Scientist: The target is thioredoxin from Bacillales, with this sequence: MQSIKNEETFYEFINSGDPVIVKFHADWCPDCRRMDMFIDDIMAEYNQFKWYDVNKDELPALAEKYDVMGIPSLLVFKDGEKIAHLHSANAKTPEQVTEFLGSL

The starting minibinder is: SESFEEELQYFEYLISYYFYEAVQRIRRNGIKISFKMWDIIFKEMDELIEKAKELLKTKPVEEIEKIIEKEYEEWLEKVLN

Predicted structure:
């Protein structure tokens, strides 16, 4: 999963024309580690999306702009617009994540 | 010394690291992790976190670390064998 390190790159990727998933996380985050245990298998299954991550502490303006309240969160973008948002409270198991992605 | 909240956060971080390592060991043993197996793994992780939270009311961090490590190792041995 490619890490986004600045806002310019973020806006380039979400405007690429591909459907994009961005995972928001932080370095000290037990729930983020919980997701990291299973997320690679899901990325392989849902590879029609371009997957990126953003460290919320490195890029706080993005987290604020897109209403990222808890971590980890998965945000789905199409043509520069956020079209779906999986909040951290609903991102605890691979079943929850795959149900979210399947509903897109 | 650290506050209760800081010590609980430390154990949440420590225990999540143990279970990250457990997942790697389960995979290295050739065991495929189904949704049911994920539920078992995450249930045990959450139970150990809750146990650390309860023990923090009466015990120092170093004693709790030993208790958590021992229970984790015993659980993982049962999973692998």

Colleague: All structures and binding effects here come from computation, not measurement.

Scientist: What does p.Phe42Met do in the binder's second helix?

Colleague: It is predicted to weaken binding greatly. Phe42 rests against the target's Arg34, Met37 and Phe38, whereas with methionine no reliable bound arrangement emerges. Both side chains are hydrophobic, so the site probably needs the broad, rigid face of the ring. The starting design remains the parent, the best design so far.

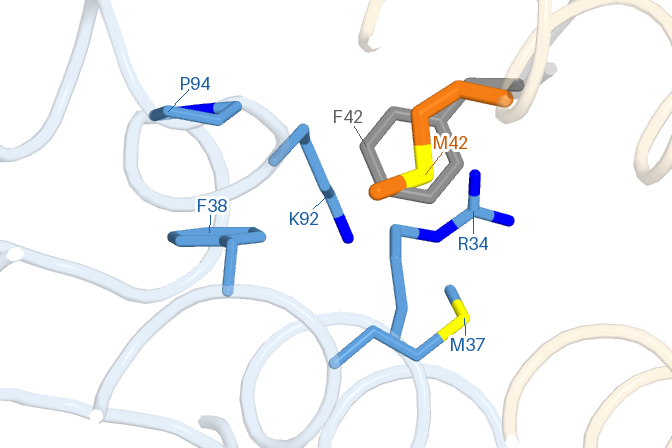
The p.Phe42Met site near target Arg34, Met37 and Phe38, with the old side chain gray, the new one orange and target residues blue. These views use one predicted model apiece and draw its polar contacts as dashes; the discussion ignores those that don't recur across predictions.

Scientist: And p.Tyr17Glu, in the first helix?

Colleague: The modelled interface improves. Tyr17 only grazes the target's Arg33, while glutamate lies along it and forms a salt bridge. The binder's Tyr13 gives up its hydrogen bond and packing with that arginine, but the charge pair seems to be worth more. This variant becomes the parent.

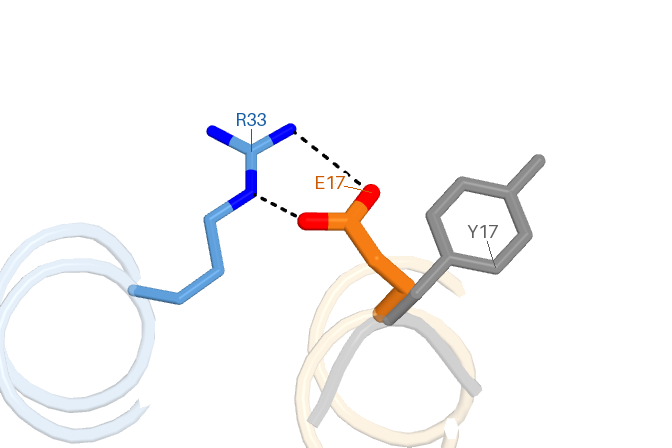
The p.Tyr17Glu substitution beside target Arg33.

Scientist: How does p.Ser16Thr/p.Tyr20Leu/p.Phe35Asp fare?

Colleague: It gives a large predicted loss. In the first helix, position 16 trades the target's Pro30 for Arg33, and Leu20 keeps tyrosine's partners, target Arg33, Asp36 and Met37. In the second, Phe35 lies against target Pro94 and Glu95, and aspartate replaces that packing with a negative charge near Glu95. Repulsion is a plausible cause, though the substitutions cannot be separated.

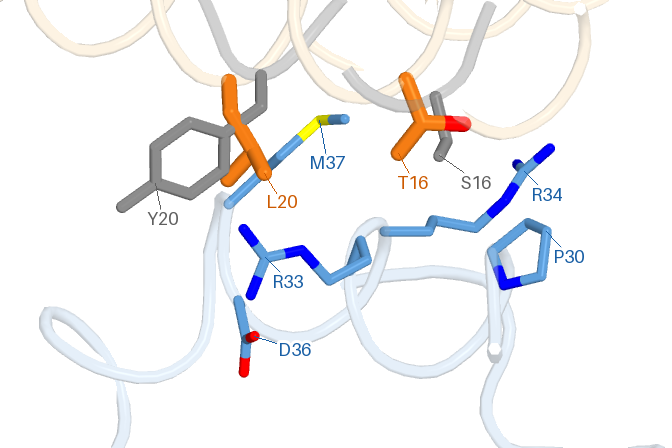
The p.Tyr20Leu and p.Ser16Thr substitutions near target Pro30, Arg33, Asp36 and Met37.

Scientist: What about p.Asn29His?

Colleague: Predicted binding is essentially unchanged. Neither side chain at this first-helix position makes lasting contact with the target, which probably explains the indifference. The parent keeps Asn29.

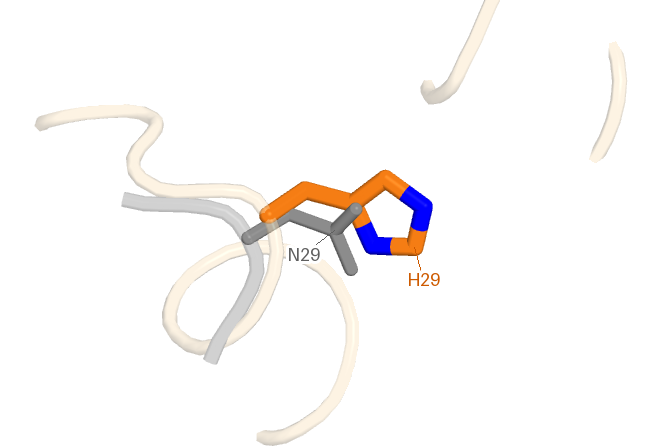
The p.Asn29His substitution, with no target residue close enough to draw.

Scientist: What happens with p.Phe19Trp/p.Tyr20Glu/p.Phe42Leu?

Colleague: The modelled interface deteriorates sharply. Trp19 touches the target's Met37, as phenylalanine does, and Glu20 gains a salt bridge to target Arg33 but leaves Asp36. Leu42 reaches target Pro94 while losing Met37 and Thr93, and the binder's Arg27 loses its hydrogen bond to the Met37 backbone. Removing the rings at 20 and 42 may cost more than the salt bridge returns, but no single substitution can be blamed.

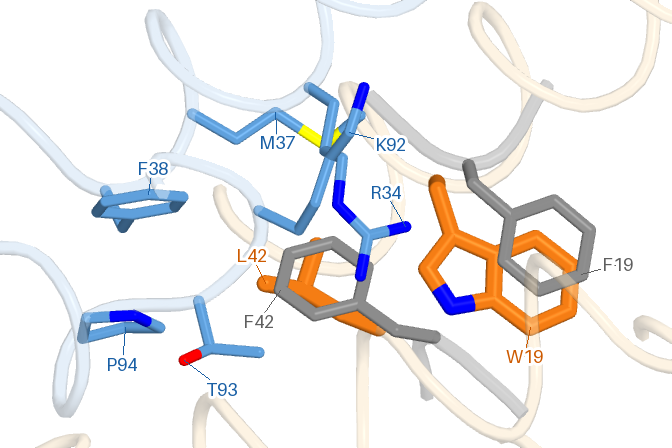
The p.Phe42Leu and p.Phe19Trp substitutions near target Arg34, Met37, Phe38 and Pro94.

Scientist: And p.Glu12Ala, earlier in the first helix?

Colleague: That is predicted to strengthen binding, and it joins Glu17 in the parent. Both glutamate and alanine touch the target's Pro30, so the contacts alone do not explain it. Perhaps a methyl group suits the nonpolar proline ring better than a charged side chain does, and alanine also favors a helix.

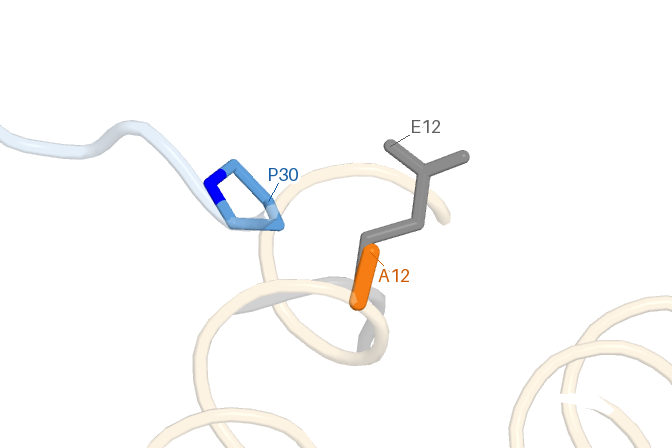
The p.Glu12Ala substitution beside target Pro30.

Scientist: What comes of p.Ser16Tyr?

Colleague: It is computed to be strongly unfavorable. Serine sits against the target's Pro30 and Arg33. Tyrosine keeps both, reaches Met37 and hydrogen-bonds to Arg34, but its neighbors pay: the binder's Ala12 loses Pro30, Phe19 loses Met37 and Tyr20 loses Arg33. The ring appears to wedge into a space that suits a small residue.

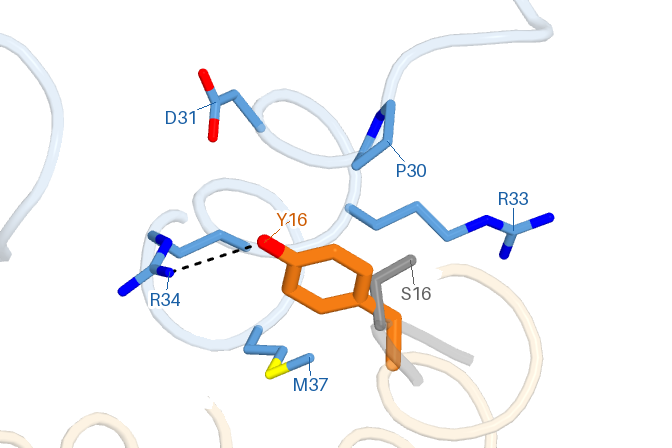
The p.Ser16Tyr substitution among target Pro30, Arg33, Arg34 and Met37.

Scientist: And p.Ser16Asp at the same position?

Colleague: This is predicted to impair binding. Aspartate forms a salt bridge with the target's Arg33, but binder positions 12, 13 and 16 all lose Pro30, and Phe19 loses Met37. New contacts elsewhere, such as binder Gln9 with target Trp28, apparently do not make up for the looser fit around the proline. Ser16 stays.

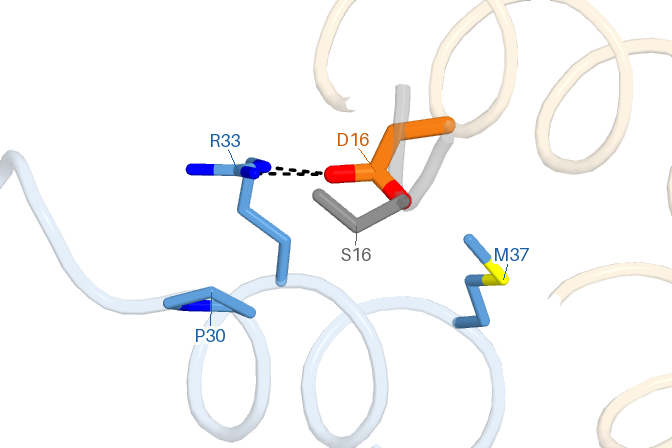
The p.Ser16Asp substitution near target Pro30, Arg33 and Met37.

Scientist: What does p.Ala12Gly do?

Colleague: It brings a predicted loss. Without the methyl group, position 12 hardly reaches the target's Pro30, and the binder's Tyr13 loses that proline too. Glycine also tends to destabilize helices. Taken with the glutamate result, this suggests a preference for a small nonpolar side chain, so alanine is kept.

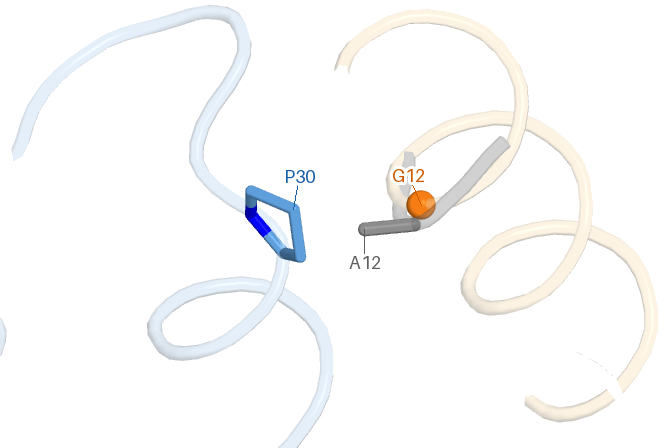
The p.Ala12Gly substitution beside target Pro30.

Scientist: How about p.Ser16Ala/p.Tyr20Asn/p.Asp39Arg?

Colleague: The modelled interface comes out about level with the parent, which is retained. Ala16 keeps the target's Arg33 but loses Pro30. Asn20 leaves target Asp36 and hydrogen-bonds to the backbone of Arg33 and Met37, while the binder's Arg27 loses its own bond to the Met37 backbone. In the second helix, Asp39 has no stable partner, but arginine there forms a salt bridge with target Glu95. Gains and losses may be cancelling.

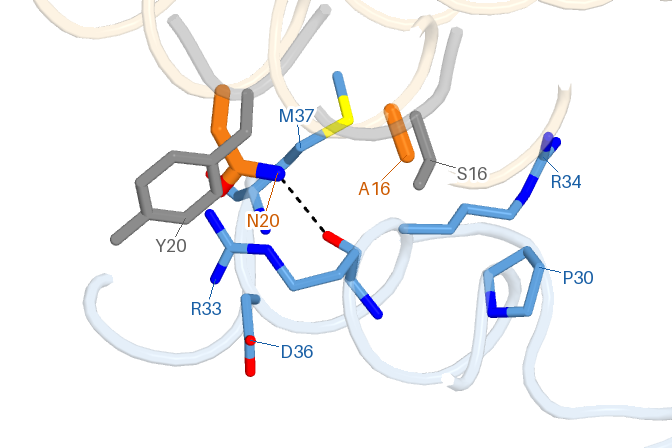
The p.Tyr20Asn and p.Ser16Ala substitutions near target Pro30, Arg33, Asp36 and Met37.

Scientist: And p.Ser16Leu/p.Phe19Pro/p.Met45Gln?

Colleague: Predicted binding weakens severely, and the binder finds no dependable placement. In the parent, Ser16 meets the target's Pro30 and Arg33, Phe19 meets Met37, and Met45, in the second helix, meets Arg34. Leucine could crowd the first site, proline could disrupt the helix, and glutamine makes a hydrophobic contact polar. Any of these might contribute.

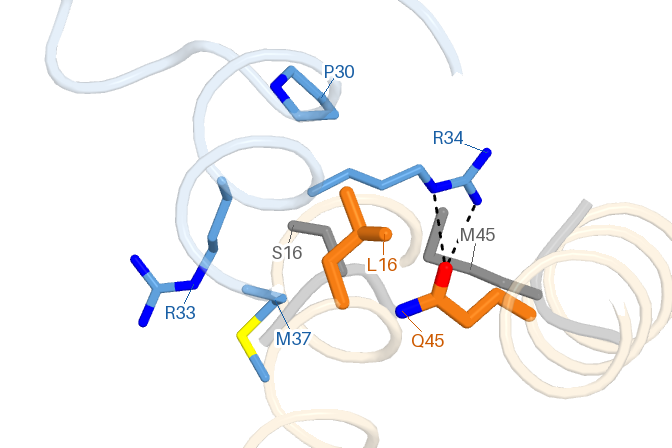
The p.Ser16Leu and p.Met45Gln substitutions near target Pro30, Arg33, Arg34 and Met37.

Scientist: What is the outcome for p.Val23Arg/p.Phe35Ser/p.Phe42Trp?

Colleague: It is a large predicted loss, with no trustworthy model of the complex. The parent's Val23 touches target Met37, Phe35 covers Pro94 and Glu95, and Phe42 fits against Arg34, Met37, Phe38 and Thr93. The variant puts a charge at the first site, removes the ring from the second and enlarges it at the third. Together these probably spoil the hydrophobic fit, though their shares are unknown.

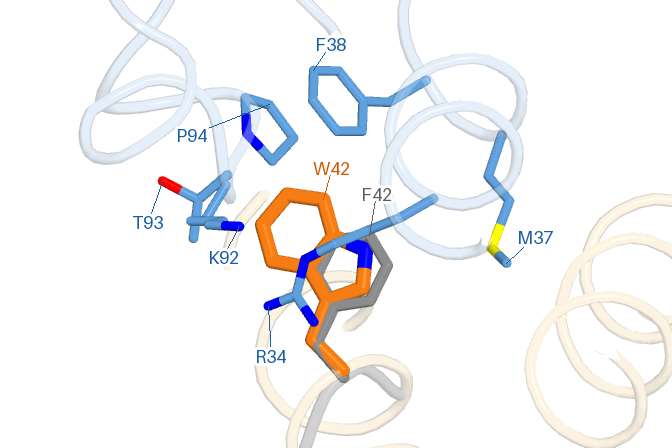
The p.Phe42Trp substitution laid onto the parent's pose, near target Arg34, Met37, Phe38 and Thr93.

Scientist: And p.Tyr13Phe/p.Tyr20Asp/p.Asp46Lys?

Colleague: The combination is computed to be very unfavorable. Phe13 keeps the target's Trp28 but exchanges Cys29 and Pro30 for Arg33. Asp20 retains only Met37 among tyrosine's partners. In the second helix, Lys46 gives up aspartate's salt bridge to target Arg34, as expected for a charge reversal. The binder's Ser16 also loses Pro30 and its Phe42 loses Met37, so the damage may have several sources.

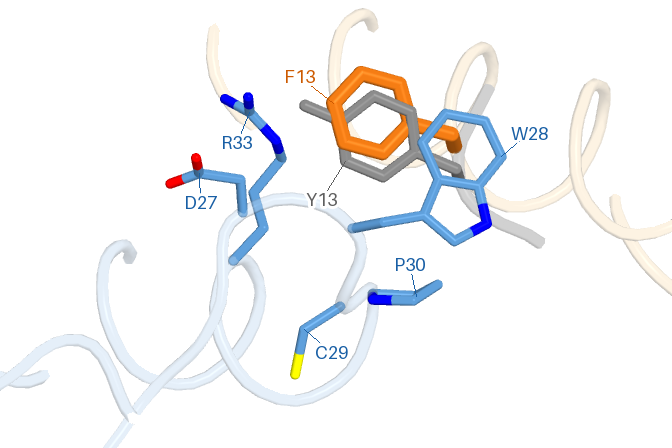
The p.Tyr13Phe substitution near target Trp28, Cys29, Pro30 and Arg33.

Scientist: What does p.Tyr20Ile do alone?

Colleague: The modelled interface deteriorates. Isoleucine still touches the target's Arg33 and Met37 but misses Asp36, and the binder's Ser16 slips off Pro30. Hydrophobicity alone seems insufficient here, and tyrosine's long, flat ring probably covers this stretch of target helix better.

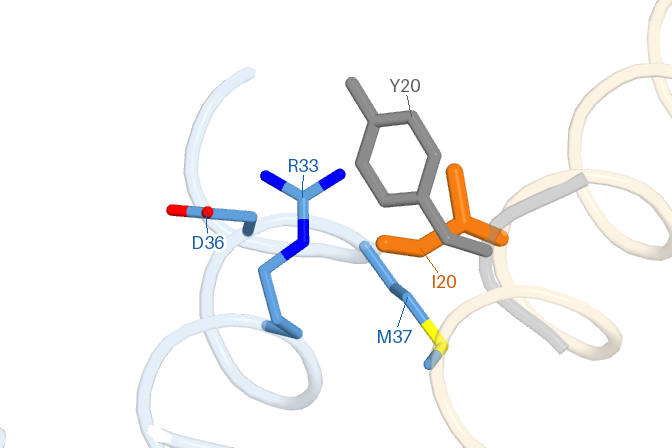
The p.Tyr20Ile substitution near target Arg33, Asp36 and Met37.

Scientist: And p.Tyr20Asn alone?

Colleague: It is predicted to weaken binding. Asparagine hydrogen-bonds to the backbone of the target's Arg33 and touches Met37, but loses the ring's packing with Arg33 and Asp36. Since the earlier variant containing Asn20 comes out level, Ala16, Arg39 or both may compensate there. The parent keeps Tyr20.

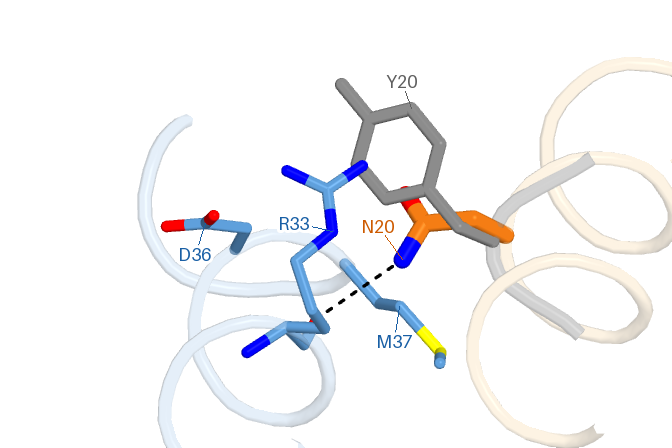
The p.Tyr20Asn substitution near target Arg33, Asp36 and Met37.

Scientist: How does p.Tyr20Thr/p.Arg27Tyr/p.Phe42Val turn out?

Colleague: It is predicted to impair binding greatly, leaving no convincing bound structure. The parent's Arg27, late in the first helix, forms a salt bridge with target Asp41 and hydrogen-bonds to the Met37 backbone, and tyrosine cannot supply that charge. The rings at 20 and 42, which both touch target Met37, also shrink to short branched side chains. Each change is a plausible contributor.

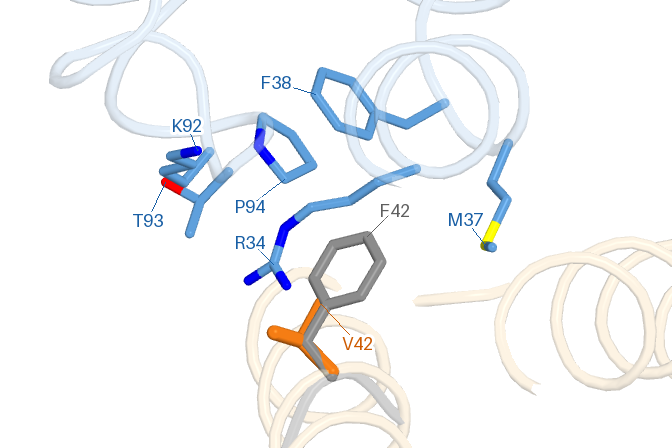
The p.Phe42Val substitution laid onto the parent's pose, near target Arg34, Met37, Phe38 and Thr93.

Scientist: What about p.Gln9Asn/p.Phe11Leu/p.Glu77Asn?

Colleague: That is a predicted gain, and the variant becomes the parent. Like glutamine, Asn9 in the first helix hydrogen-bonds to the backbone of the target's Trp28, in a loop, and it also touches Pro30. Positions 11 and 77, the latter in the third helix, have no lasting target contact before or after. The added proline contact may help, but effects on the binder's own fold could matter too.

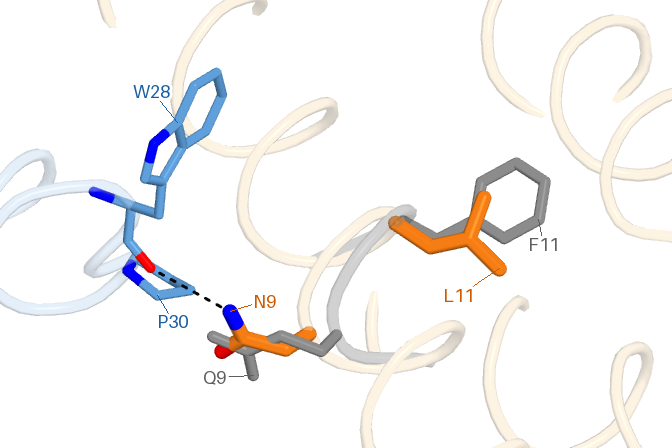
The p.Gln9Asn and p.Phe11Leu substitutions, with target Trp28 and Pro30.

Scientist: Which design is best overall?

Colleague: The one carrying p.Gln9Asn/p.Phe11Leu/p.Glu12Ala/p.Tyr17Glu/p.Glu77Asn. It is predicted to bind far better than the start, with a confidently modelled interface. Its sequence is: SESFEEELNYLAYLISEYFYEAVQRIRRNGIKISFKMWDIIFKEMDELIEKAKELLKTKPVEEIEKIIEKEYEEWLNKVLN

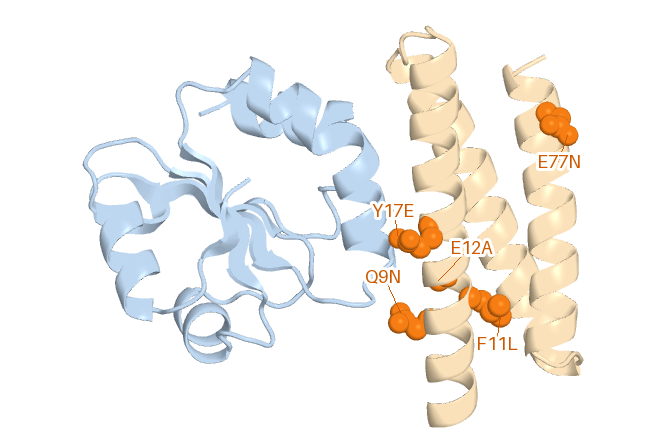
The final complex, with the target pale blue, the binder pale orange and side chains that differ from the start as orange spheres.

Scientist: So what does this target want from a binder?

Colleague: The predictions favor a close fit around the target's Trp28 and Pro30, made by binder Asn9, Tyr13, a small nonpolar residue at 12 and a small uncharged one at 16. They favor hydrophobic cover over target Met37, Phe38 and Pro94. The aromatic rings at binder 20 and 42 have the clearest support, while Phe19, Val23, Phe35 and Trp38 complete that surface, with Met45 against target Arg34.

Around this, the best model pairs opposite charges: binder Glu17 with target Arg33, Asp46 with Arg34, and Arg27 with Asp41. Only the first pair is tested by a single substitution.

The predictions argue against glycine or glutamate at binder 12, bulk or negative charge at 16, and giving up the rings at 20 and 42. Less certainly, they discourage proline within the first helix and like charges facing target Glu95 or Arg34. A new salt bridge or hydrogen bond seems to help only when the packing around target Pro30 and Met37 survives.